Minibinder edits against a STAS/SEC14 domain-containing protein

The target was a STAS/SEC14 domain-containing protein from Cytophagales.

Target sequence: MLTVAANERYDLKCDLNKNRMFITIKGLWKSKEGYLEDLEDACRKMQSGFTIHVDLTSMKPCGDIGIVHEHAQNTLMRYGLANTAEVQEDRALLRLTMAKYSDKSGMKKRVFFSHAEAEQWLDSLAK

Starting binder sequence: GVRFFIEKGKNGIEFLVVELYDEDKKDYVPLRAYLATKEGIKKALKYVKELYKEMEENKDDEEIREYLEFFGPDIKETIKRLEELLKQ

Co-folded model of the target and the binder:
């Protein structure tokens, strides 16, 4: 597991054996200087067809979350993102409001309560 | 609407996927996925019931009220279908 960035707002880590990026968002999520640059650095360590495991359980949504999501998706897709597993807290209405944010065509995303299930799903696609 | 389906991974592991139709995108978007086990189906059922309850509790918000009016019948049907699935 290679750590690309770790700070009070996010963690970005890469597992080169699995070709998988691990993203953790911490606290109030808003436009964050440096995030998109760190994300691109992490993408450069990946091979096309990589997957991501996104931990949103500690994220607090805010008004500009959609813009950050769109820019991040553009970067990820440029480097060949194939599949996303998101882990979110078990709060049904919060998930409904988060479903509005755009995802890029051709990339399959699934949302889980459990990190273990998210990893099982991503592993099920590798074969 | 609100729906679910079962998808099978390349390694044979099955997942239950709950989706909601987004009129702006004219497509379904994922809400939550689970392992397609008895326990996972129970969790999906709990999730869908809680979604309906939270919509009703927050219907003072105009957007939530519109979701409840548009999706309410589909949510109730999905609950019924999940309960039937648990009986198999």

All structures and outcomes here were computed, and none was measured.

Trial 1 made the edit L31M in the binder's third strand, where Leu31 only grazed target Leu96 and Val111. Predicted affinity fell. Met31 rested against target Arg95 and binder Tyr34 met target Phe113, gains that did not explain the decline. The starting design was kept.

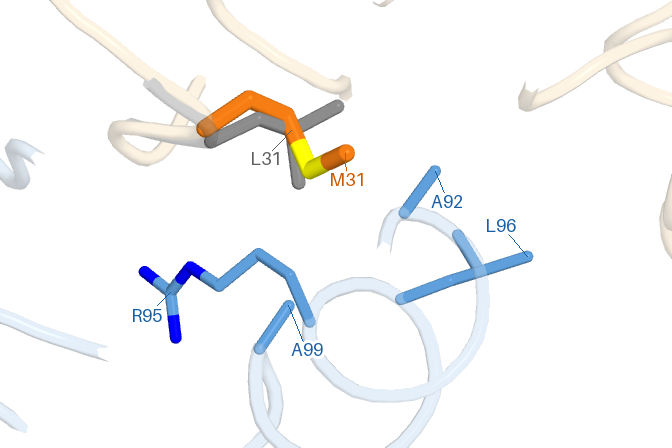
L31M, with the old side chain in gray, the new one in orange, and target Ala92, Arg95, Leu96 and Ala99 in blue. Here and below, any dashes link polar atoms that lie close in one sampled model; the description keeps to bonds found in a majority of the models.

Trial 2 combined P30T and L35P in the same strand. Pro30 lay against target Lys109, while Leu35 touched target Glu117 and Gln120 and hydrogen-bonded to Glu117 through its backbone. The pair was computed to be unfavorable. Thr30 hydrogen-bonded with target Arg95, Lys109 and Arg110, but Pro35 kept only the packing against Glu117. Proline's lack of a backbone NH may have mattered, though neither edit was tried alone.

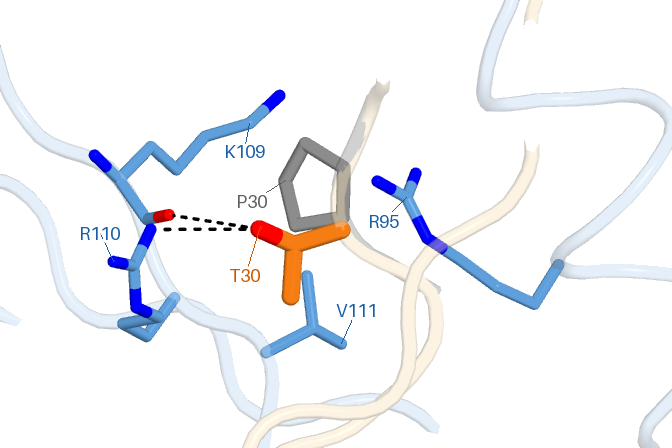
P30T beside target Arg95, Lys109, Arg110 and Val111.

Trial 3 introduced E7M in the first strand, where Glu7 formed salt bridges with target Lys108 and Arg110 and a hydrogen bond to target Trp121. Predicted affinity fell sharply, and the binder could not be placed reliably. A neutral methionine probably could not replace the carboxylate at this positively charged patch.

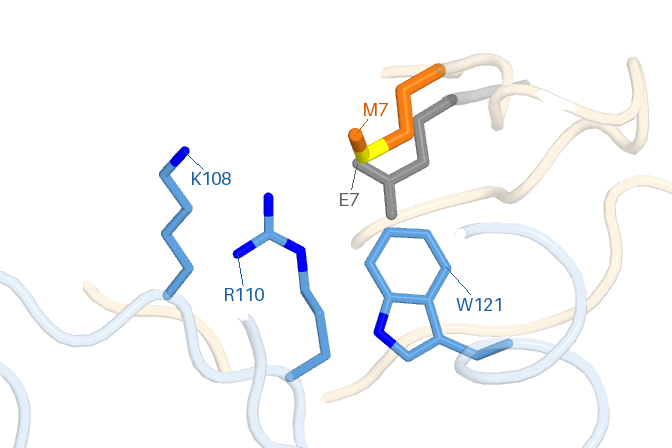
E7M with target Lys108, Arg110 and Trp121.

Trial 4 made R32N in the third strand. Arg32 formed a salt bridge with target Asp90, hydrogen-bonded to the backbone of target Glu89 and touched target Val111. The edit was computed to be favorable, giving a new best design so far. Asn32 instead hydrogen-bonded to target Arg95 and lay against target Phe113, and binder Leu31 and Tyr34 gained packing with those same residues, respectively. A short, neutral amide likely suited the neighborhood of Arg95 better than another positive charge.

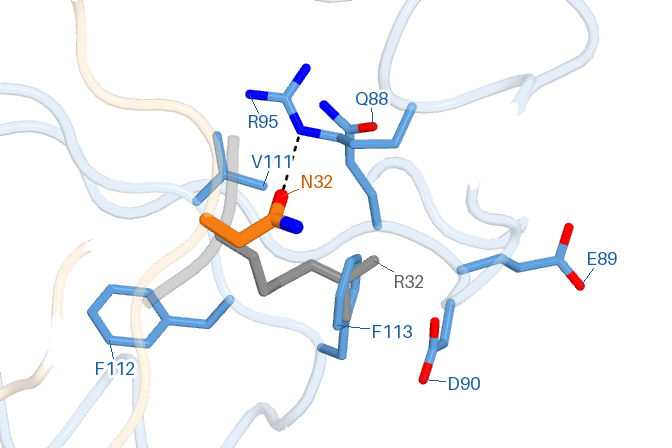
R32N among target Glu89, Asp90, Arg95, Val111 and Phe113.

Trial 5 tested M55L in the first helix, where Met55 brushed target Leu93. Predicted affinity was essentially unchanged, and the edit was not kept. Leu55 made only light contact with target Leu93 and Leu96, apparently too little to matter.

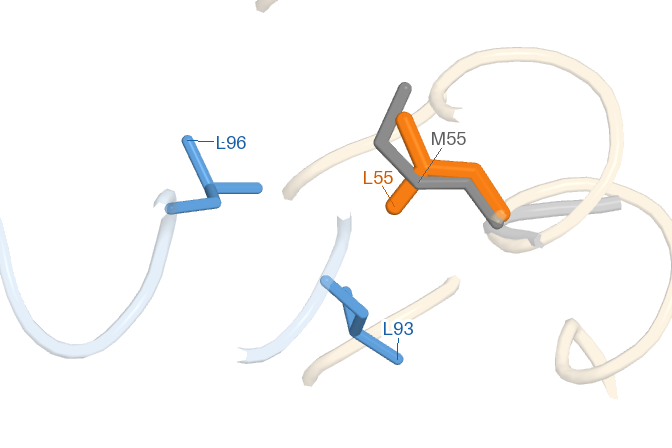
M55L near target Leu93 and Leu96.

Trial 6 placed L51Y in that helix, where Leu51 sat against target Ala92 and Leu96. The edit was computed to be strongly unfavorable, and no dependable binding arrangement emerged. Tyrosine was probably too large or too polar for this nonpolar face of the target helix.

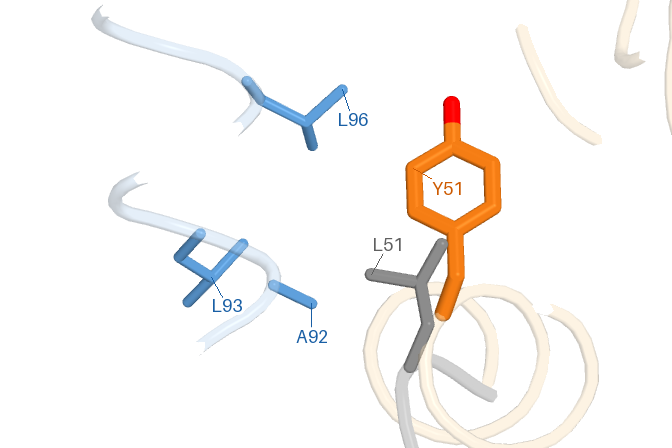
L51Y with target Ala92, Leu93 and Leu96.

Trial 7 made F15W in the second strand, where Phe15 nestled against target Phe112, Gln120 and Trp121. Predicted affinity fell steeply. Trp15 kept those partners, but binder Glu7 lost its hydrogen bond to Trp121, suggesting that the larger ring disturbed the local fit.

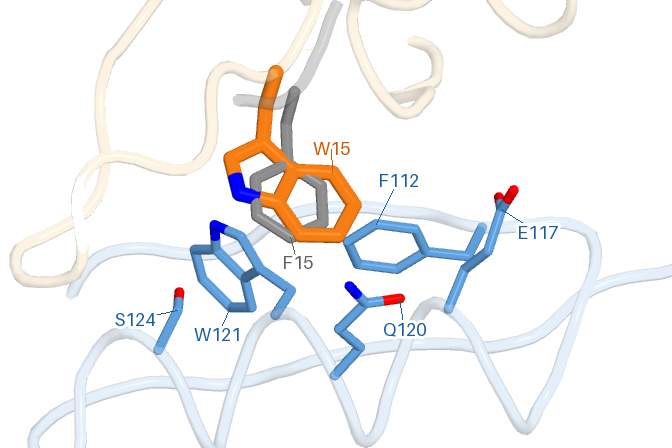
F15W beside target Phe112, Gln120 and Trp121.

Trial 8 paired I13M in the second strand with M55F in the first helix. Ile13 just reached target Gln120, and Met55 grazed target Leu93. The pair was computed to be about neutral and was set aside. Met13 packed against Gln120 and Phe55 against target Leu96, but losses elsewhere, including the bond from binder Asn32 to target Arg95, may have offset those gains.

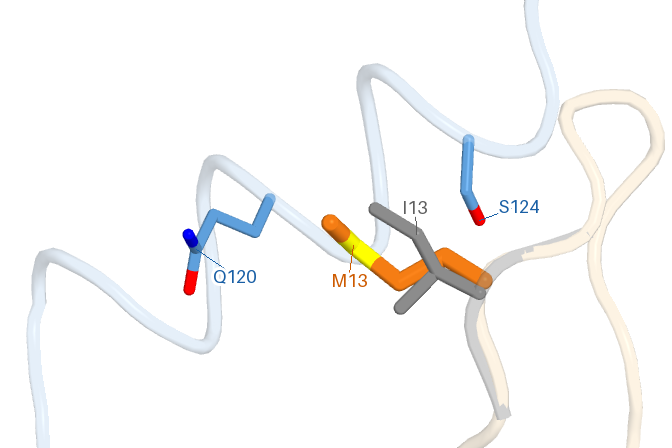
I13M near target Gln120 and Ser124.

Trial 9 returned to L31M, now alongside binder Asn32. Here Leu31 lay against target Arg95 and hydrogen-bonded to it through its backbone. Predicted affinity fell by a large margin. The binder shifted, Met31 formed a main-chain hydrogen bond with target Val111, and Asn32 lost its bond to Arg95. Leucine's shape may have helped seat this strand in a way the more flexible methionine did not.

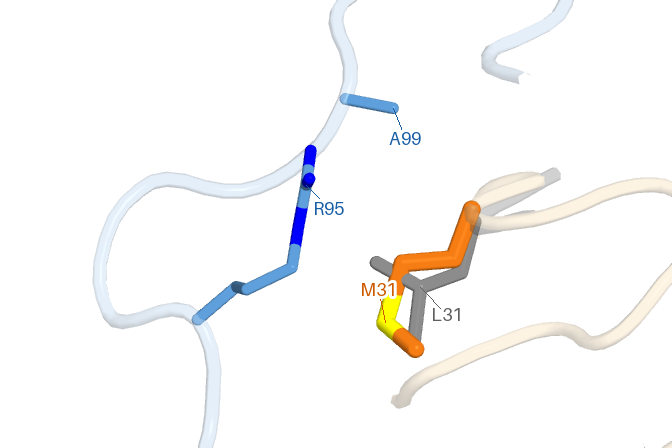
L31M with target Arg95 and Ala99.

Trial 10 made Y47F in the first helix. Tyr47 touched target Ala92, Arg95 and Phe113 and hydrogen-bonded to the Ala92 backbone. Predicted affinity rose, and the edit joined R32N in the best design so far. Phe47 kept the same packing partners without the hydrogen bond, so the hydroxyl may have cost more to bury than its bond returned.

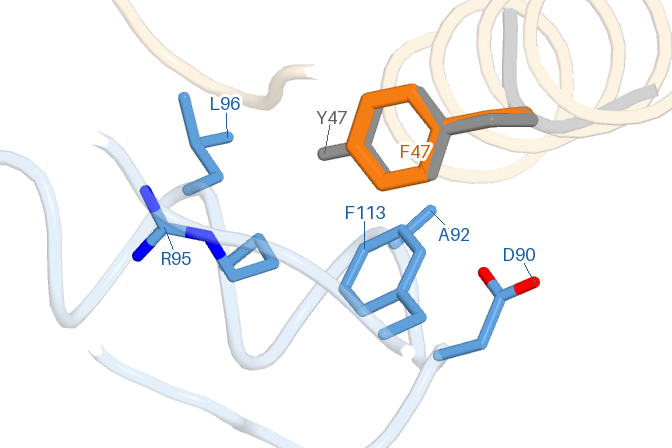
Y47F among target Asp90, Ala92, Arg95, Leu96 and Phe113.

Trial 11 tested L31I, with Leu31 still holding target Arg95 through packing and a backbone hydrogen bond. The edit was computed to be unfavorable. Ile31 kept the bond but lost the packing, and binder Asn32 no longer bonded to Arg95. Branching closer to the backbone probably fitted less well beside that arginine.

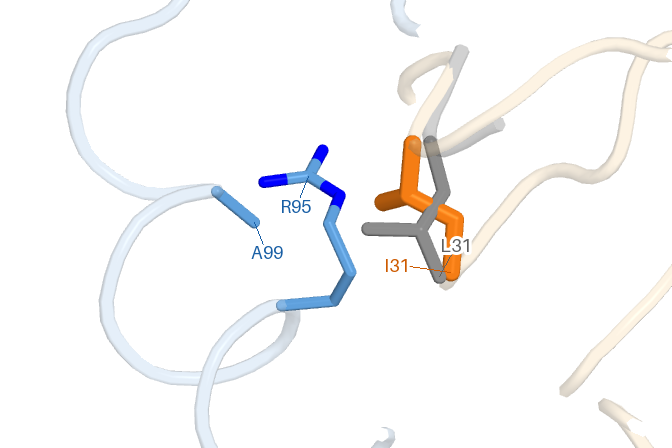
L31I near target Arg95 and Ala99.

Trial 12 repeated F15W on the design carrying Phe47, where Phe15 still touched target Phe112, Gln120 and Trp121. Predicted affinity fell. Trp15 also reached target Glu117, but binder Glu7 again lost its bond to Trp121, consistent with a ring too bulky for the site.

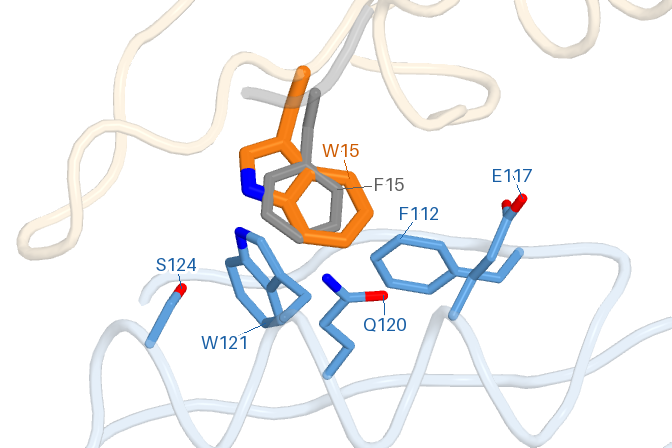
F15W with target Phe112, Glu117, Gln120, Trp121 and Ser124.

Trial 13 combined N32L and F47Y. Asn32 bonded to target Arg95 and touched target Phe113, while Phe47 lay against both and target Ala92. Together the edits were computed to be strongly unfavorable. Leu32 merely brushed target Val111, and Tyr47 regained its bond to the Ala92 backbone. Tyrosine had already fared worse than phenylalanine here, and losing the asparagine's amide likely added to the cost.

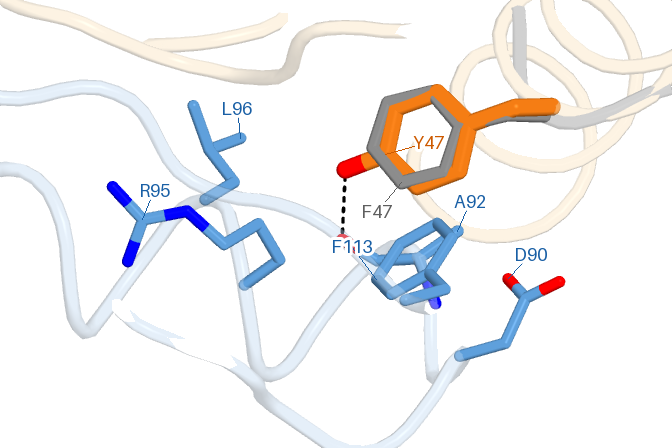
F47Y beside target Ala92, Arg95 and Phe113.

Trial 14 made L51H, replacing the helical leucine that rested on target Ala92 and Leu96. Predicted affinity fell sharply. His51 scarcely reached Leu96, and binder Leu31 and Asn32 lost their hydrogen bonds to target Arg95. As with tyrosine, a ring bearing polar atoms seemed poorly matched to this aliphatic surface.

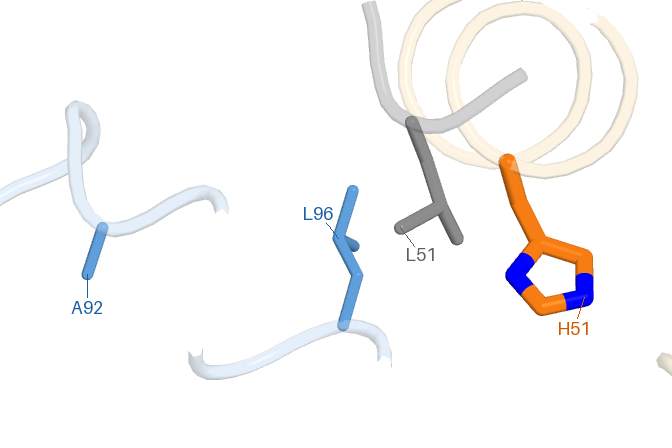
L51H near target Ala92 and Leu96.

Trial 15 paired M55L in the first helix with I75L in the second. Met55 lightly touched target Leu96, and Ile75 had no consistent contact with the target. Predicted affinity rose, and both edits were carried forward. Leu55 settled against target Leu93, while Leu75 still had no regular target partner. Binder Glu19 gained a salt bridge with target Arg110, and binder Lys25 and Val29 reached target Ser102. Repacking within the binder may have helped, but neither edit could be credited: M55L had been neutral on an earlier design, and I75L was never tried alone.

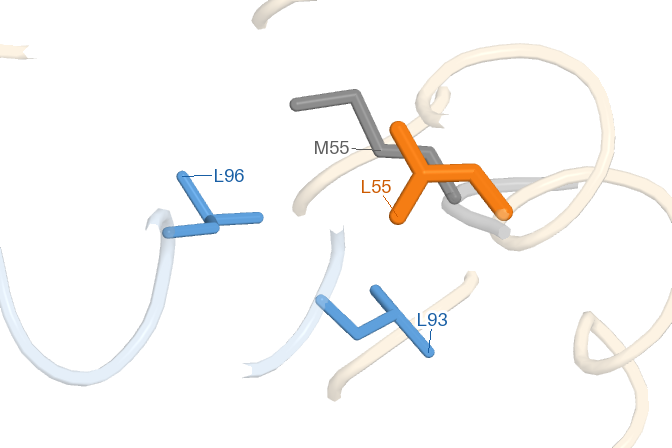
M55L with target Leu93 and Leu96.

Trial 16 combined L31K and N32F in the third strand. Leu31 and Asn32 both hydrogen-bonded to target Arg95, with Leu31 also lying against it and Asn32 against target Phe113. The pair was computed to be highly unfavorable, and the modelled complex was too uncertain to assign contacts. A positive charge near Arg95, a bulky ring replacing the amide, or both could have been responsible.

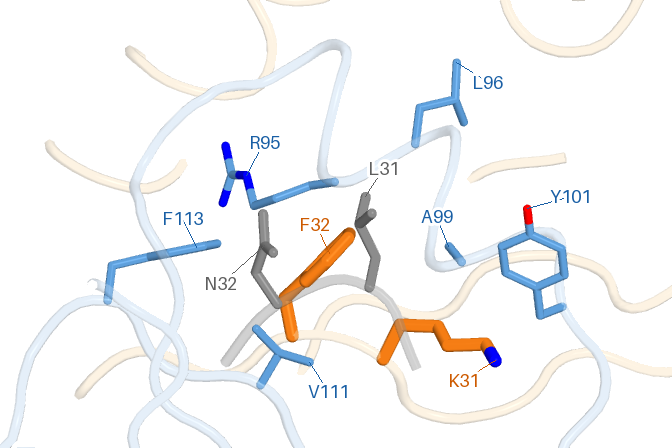
L31K and N32F among target Arg95, Leu96, Ala99, Val111 and Phe113.

The best design overall came from trial 15 and carried R32N, Y47F, M55L and I75L. Its predicted affinity was far above that of the start, and its interface was modelled with confidence.

Final binder sequence: GVRFFIEKGKNGIEFLVVELYDEDKKDYVPLNAYLATKEGIKKALKFVKELYKELEENKDDEEIREYLEFFGPDLKETIKRLEELLKQ

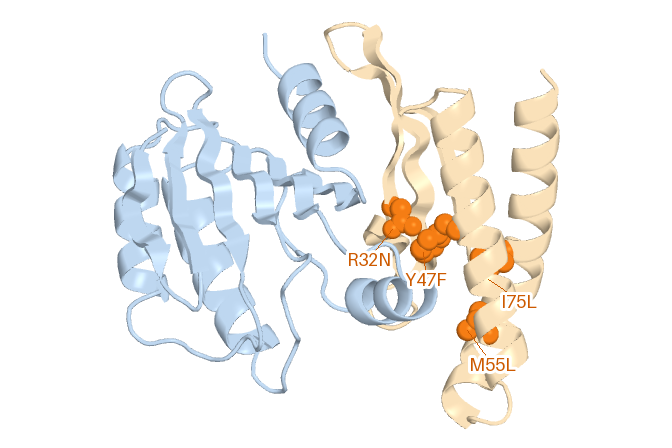
The whole final complex, with the target in pale blue, the binder in pale orange and the side chains that differ from the start as orange spheres.

The predictions favored a binder whose third strand paired with the target's, through main-chain hydrogen bonding between binder Ala33 and target Val111. Around target Arg95 and Phe113, they preferred leucine at binder position 31, a small, neutral hydrogen-bonding asparagine at 32 and phenylalanine at 47. The target's nonpolar Ala92, Leu93 and Leu96 suited aliphatic side chains, chiefly binder Leu51, with Leu55 alongside. Target Lys108 and Arg110 were matched by acidic binder Glu7, joined at Arg110 by Glu19, and target Phe112 and Trp121 by a ring the size of binder Phe15.

The predictions argued against removing the charge at binder position 7, enlarging the ring at 15, using methionine or isoleucine at 31, or putting polar rings at 47 or 51. Proline at 35, threonine at 30, lysine at 31 and hydrophobic residues at 32 also appeared in unfavorable designs, though only in paired edits.